A binder for this site on an ApbE family lipoprotein from Bacillota has to cover a surface of mixed chemistry. Helices and loops place leucine, valine, methionine and phenylalanine side chains among polar and charged ones. Burying the former is favourable, whereas taking water from the latter carries a cost unless the binder supplies new partners.

The target sequence is: MNNREERDHVNRHYRALHEGTNLRYYKINIRESDLAIGVDKESYTDSLVSFSYQELRRLRSCLENHIQLQPEFQTSLVPIPLLDGAPEIVRRMGKAAWAVGVGPMAAVAGAISEMIGEKLLESCREVVVENGGDIFLGSQSDRIIAVYAGSSKFTYKIGIRVEAHETPLGICTSSGTVGPSLSFGKADAVVIKGSTAVLADAAATAAANRVKTAEDLMKAIDFVKDIVGITGILAIKDNKMAAWGHMEIVPIERRKQGESS

The starting binder is a nanobody (VHH): QVQLVESGGGLVQAGGSLRLSCAASGRTSSVAFMGWFRQAPGKEREFVAVVERVNSDTDYAHSVKGRFTISRDNAKNTVYLQMNSLKPEDTAVYYCAVGYYSLFGKLKLYWGQGTQVTVSS

Each chain is numbered sequentially, without an antibody numbering scheme, and CDR1 to CDR3 are the nanobody's variable loops. Nothing here has been assayed: all structures and effects on binding are computed predictions.

## Glu52 to Arg

For Glu52 to Arg, in CDR2, the predicted outcome is a large loss of affinity. The glutamate lies against the target's Leu77 and Leu182, whereas the arginine design has no reliable placement. A longer, positively charged side chain may fit poorly beside these leucines.

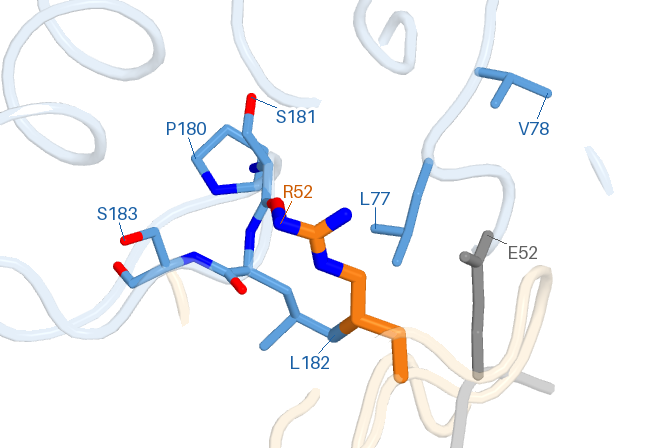
Glu52 to Arg near target Leu77 and Leu182, with the old side chain gray, the new one orange and target residues blue. The close-ups each come from a single predicted structure, whose polar contacts are dashed; the discussion ignores those that don't recur across predictions.

## Ser102 to Arg

When Ser102 to Arg is set against the best design so far, predicted binding strongly favours the latter. This CDR3 serine rests on the target's Glu32. Arginine could in principle form a salt bridge there, but no convincing complex emerges.

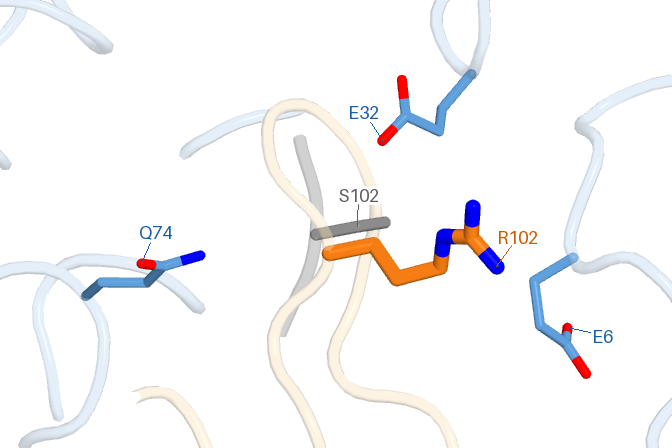
Ser102 to Arg, with target Glu6, Glu32 and Gln74.

## Phe33 to Trp

The Phe33 to Trp design loses predicted affinity. In CDR1, phenylalanine meets the target's Val178 and Phe184. Tryptophan gives up Phe184, reaches Leu77, Gly179 and Pro180, and hydrogen-bonds to the Val178 backbone. The binder shifts, however, and its Phe104 replaces Leu103 against target Arg60 and Leu63, a rearrangement that may outweigh the new bond.

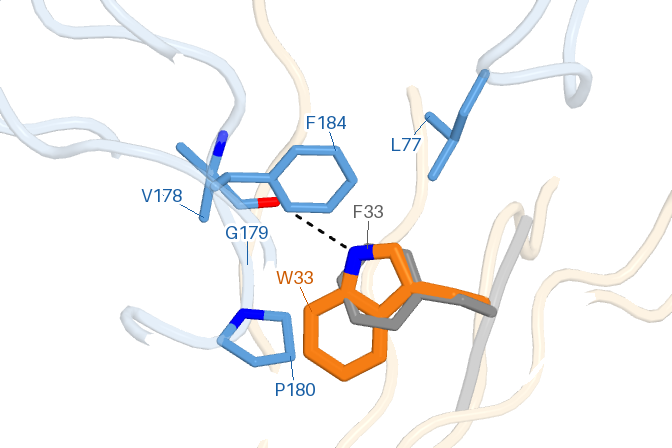
Phe33 to Trp among target Leu77, Val178, Gly179, Pro180 and Phe184.

## Ser102 to Ala

For Ser102 to Ala, the computed result is a steep fall in affinity. Where serine sits against target Glu32, alanine leaves the whole binding arrangement uncertain. Since only a hydroxyl is removed, that group may support the interface or the shape of CDR3.

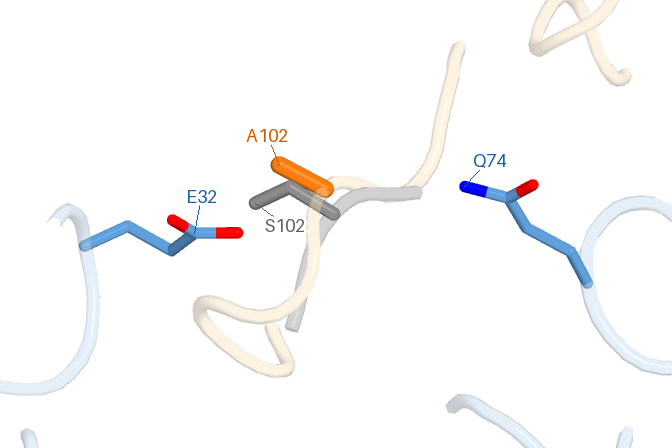
Ser102 to Ala beside target Glu32 and Gln74.

## Asp59 to Phe

Compared with Asp59 to Phe, the best design so far has a large advantage in predicted binding. The CDR2 aspartate contacts the target's Ser181 and Leu182. An aromatic ring might seem suited to leucine, but the design cannot be placed with confidence, perhaps because the ring lacks room.

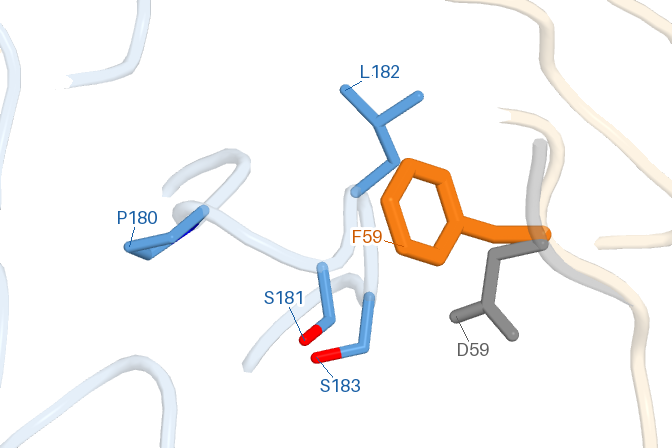
Asp59 to Phe, laid onto the earlier design's pose, near target Ser181 and Leu182.

## Asp57 to Gln

The Asp57 to Gln design has lower predicted affinity. This CDR2 aspartate only grazes target Leu182, and glutamine finds no lasting partner. The cost may be indirect, since the binder's Leu103 loses its packing against target Glu32 and Arg60 and its backbone hydrogen bond to Glu32.

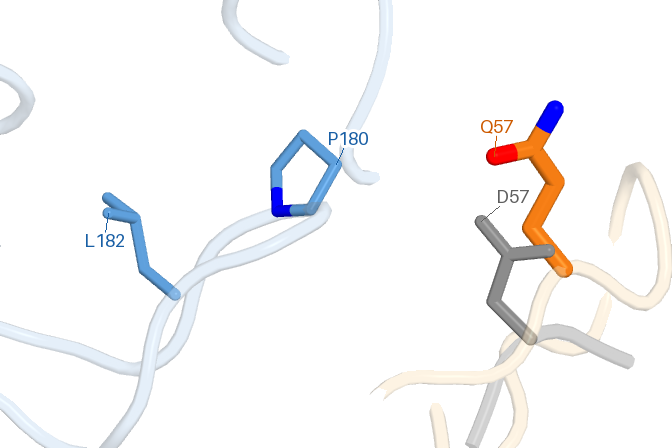
Asp57 to Gln, with target Pro180 and Leu182.

## Met34 to Thr

For Met34 to Thr, the predicted outcome is a gain of affinity, and the substitution is carried forward. Neither side chain at this CDR1 position steadily touches the target, so contacts do not explain the gain. The position usually faces the nanobody's core and might influence how the loop sits.

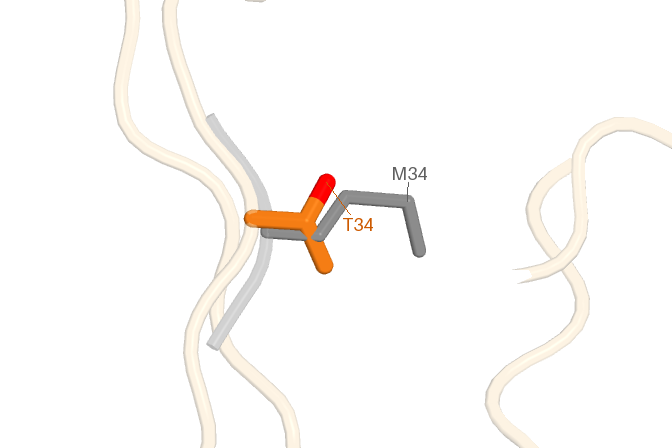
Met34 to Thr, with no target residue close enough to draw.

## Phe33 to Tyr

Phe33 to Tyr falls far behind the best design so far, now carrying Thr34, in predicted binding. Phenylalanine here touches target Leu77, Val178 and Phe184, while tyrosine keeps only Leu77 and the binder shifts. The added hydroxyl is probably hard to accommodate in this nonpolar patch.

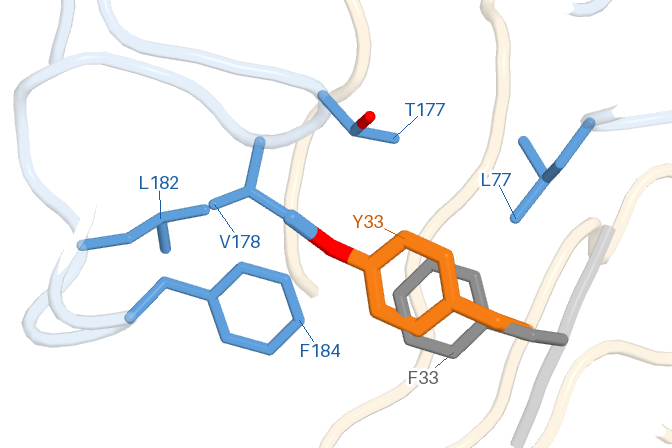
Phe33 to Tyr among target Leu77, Val178 and Phe184.

## Ser30 to Ile

The Ser30 to Ile design gains predicted affinity, so Ile30 joins Thr34 in the best design so far. The CDR1 serine only brushes the target's Gln74 and Thr75, whereas isoleucine settles against Gln74. Even a polar residue such as glutamine offers methylene groups, which the larger side chain may cover.

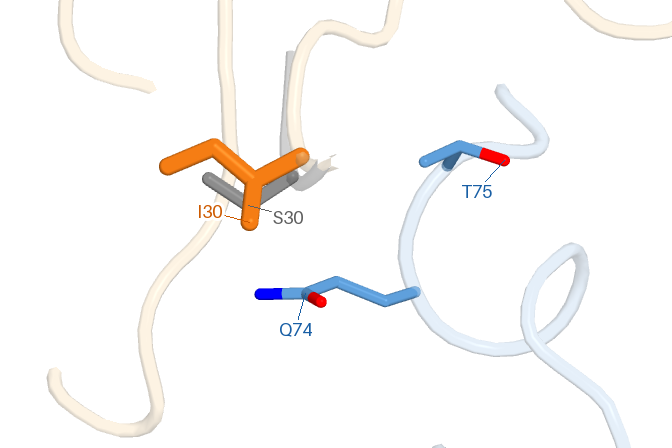
Ser30 to Ile beside target Gln74 and Thr75.

## Leu107 to Gly

For Leu107 to Gly, a large loss of affinity is expected. The leucine leans on target Val178, and without it no dependable bound structure is found. Glycine both removes a hydrophobic contact and frees the CDR3 backbone, and either effect could be responsible.

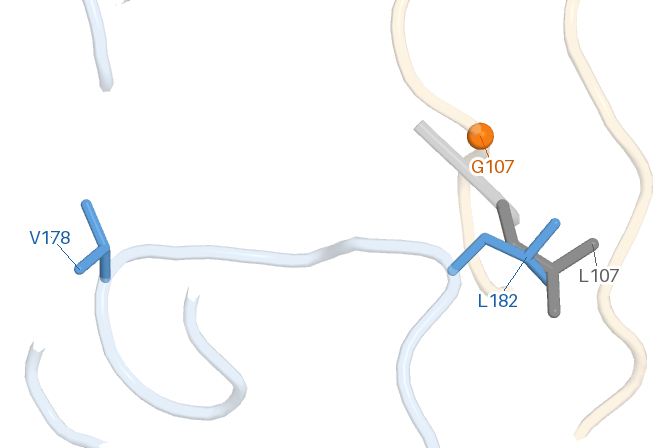
Leu107 to Gly near target Val178 and Leu182.

## Asn55 to Arg

Asn55 to Arg roughly ties with the best design so far in predicted binding and is not kept. From CDR2, arginine lies against target Val78, which asparagine scarcely reaches. The cost of ordering a flexible side chain may cancel the added contact.

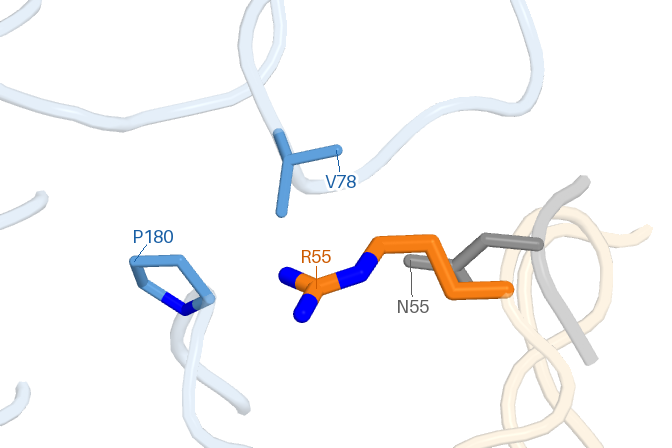
Asn55 to Arg, with target Val78 and Pro180.

## Glu52 to Leu

The Glu52 to Leu design shows a large drop in predicted affinity. Leucine keeps target Leu182 but loses Leu77, and the binder's Leu103 parts from target Glu32 and Leu63, forfeiting its backbone hydrogen bond. Although the neighbours are hydrophobic, leucine's branched shape may not suit the space.

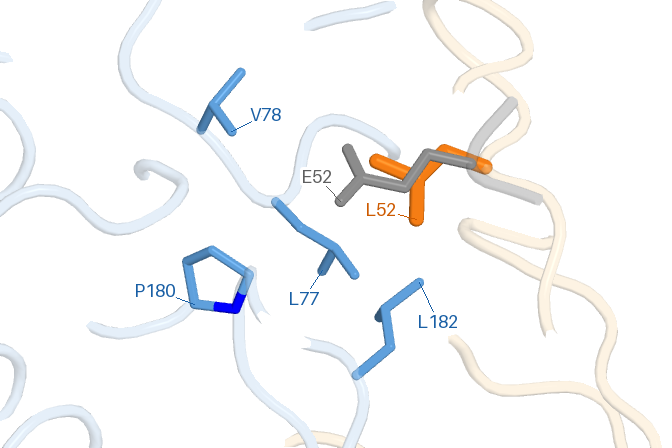
Glu52 to Leu near target Leu77 and Leu182.

## Phe33 to Arg

For Phe33 to Arg, the prediction is much weaker binding. The ring's contacts with target Leu77 and Val178 give way to an unresolved binding mode. Together with tryptophan and tyrosine, arginine suggests that this patch prefers a wholly nonpolar group of phenylalanine's size.

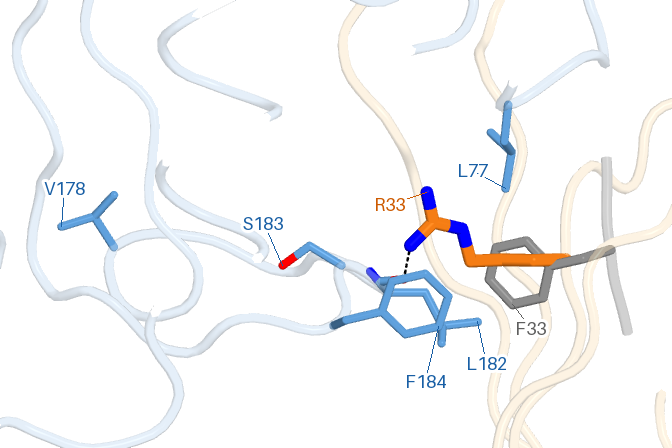
Phe33 to Arg among target Leu77, Val178, Leu182 and Phe184.

## Glu52 to Ala

Between Glu52 to Ala and the best design so far, predicted binding is about even, and glutamate stays. Alanine retains target Leu182 but not Leu77. Elsewhere, the binder's Arg53 gains contact with target Thr75, while its Leu103 loses packing against target Glu32. The negative charge at position 52 therefore appears dispensable, and losing Leu77 cannot alone explain the leucine result.

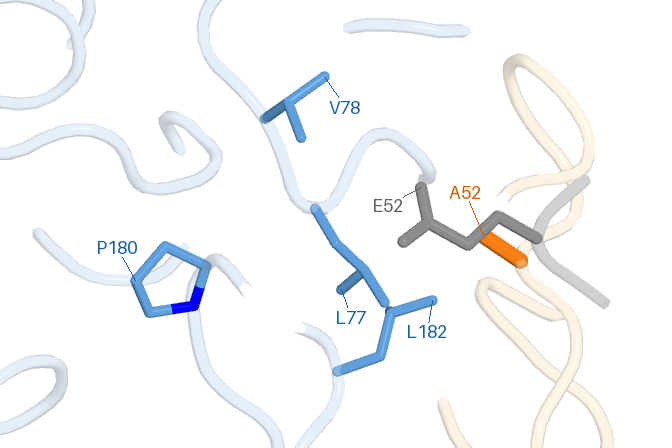
Glu52 to Ala near target Leu77 and Leu182.

## Val31 to Ile

The Val31 to Ile design has essentially unchanged predicted affinity and is not adopted. Both side chains only skim target Thr75, so the extra carbon in CDR1 seems to bury little more surface.

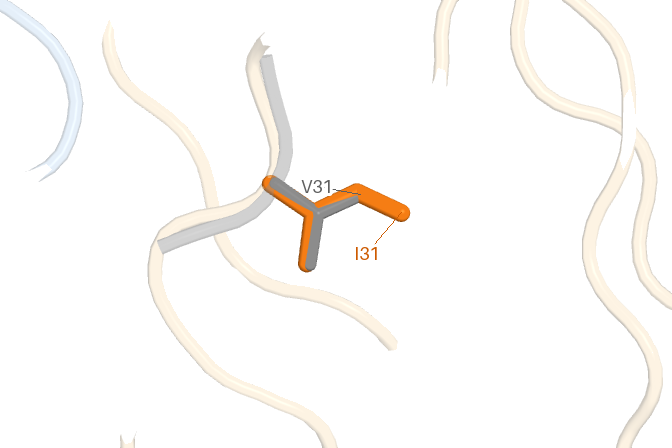
Val31 to Ile, with no target residue near enough to show.

## Glu52 to Met

For Glu52 to Met, the computed outcome is a loss of affinity. Methionine maintains contact with target Leu77 but lets go of Leu182. Its unbranched, neutral chain may fit more easily than leucine or arginine, which would account for the milder penalty.

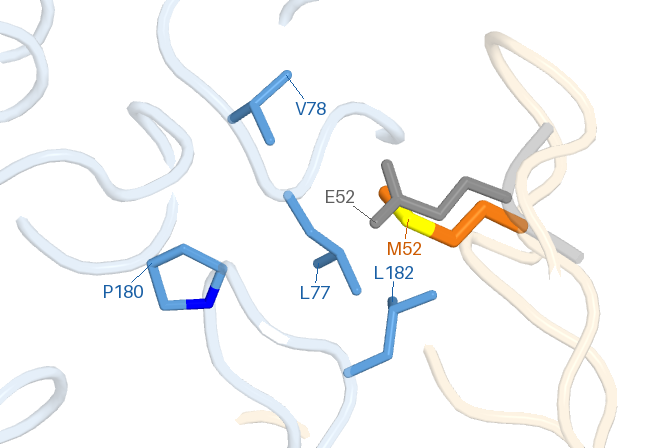
Glu52 to Met near target Leu77 and Leu182.

## Ser102 to Arg, with Ile30 and Thr34

When Ser102 to Arg is repeated in this background, the best design so far holds a wide advantage in predicted binding. Serine's packing against target Glu32 becomes a glancing contact of arginine with Glu32 and Met105. The binder's Leu103 loses target Glu32, including the hydrogen bond, and Arg60, while its Phe104 moves onto target Arg60, Leu63 and Val108. This supports the inference that serine helps hold CDR3 in position.

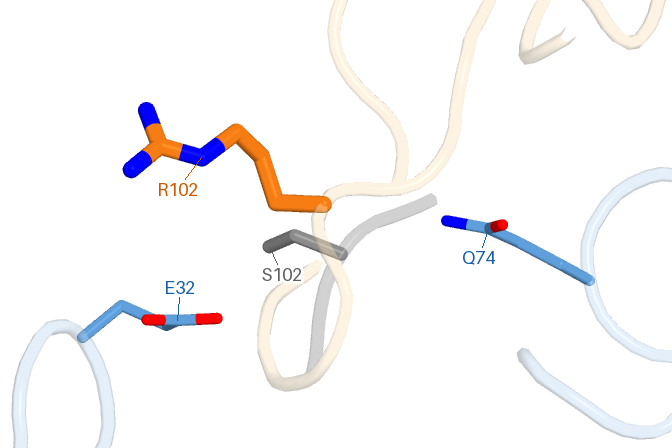
Ser102 to Arg beside target Glu32 and Gln74.

## The resulting design and the demands of the site

The best design overall combines Ser30 to Ile with Met34 to Thr. Its predicted binding is far better than that of the starting nanobody, although the interface is modelled with only moderate confidence.

Its sequence is: QVQLVESGGGLVQAGGSLRLSCAASGRTSIVAFTGWFRQAPGKEREFVAVVERVNSDTDYAHSVKGRFTISRDNAKNTVYLQMNSLKPEDTAVYYCAVGYYSLFGKLKLYWGQGTQVTVSS

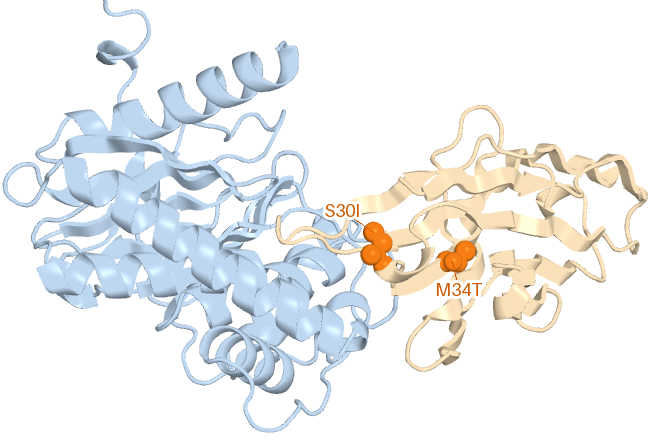
The final complex, with the target pale blue, the binder pale orange and the substituted Ile30 and Thr34 side chains as orange spheres.

The predictions favour a binder that covers the target's nonpolar loop residues with closely fitting side chains: Phe33 on target Leu77 and Val178, Leu107 on Val178, Val50 on Leu182, and framework Phe37 on Phe184. In CDR3, they favour the small, polar Ser102 beside target Glu32, with the binder's Leu103 lying across target Arg60, Leu63 and Glu64. Backbone hydrogen bonds from Leu103 and Tyr101 to the target's Glu32 and Gln74, respectively, complete this arrangement.

Elsewhere on the binder, the predictions prefer isoleucine at 30 and threonine at 34, accept glutamate or alanine at 52, and favour leaving the aspartates at 57 and 59. They weigh against larger or more polar groups at 33, arginine, leucine or methionine at 52, alanine or arginine at 102, and glycine at 107. At this site, matching a neighbour's charge or hydrophobicity appears to count for less than preserving the fit of the loops.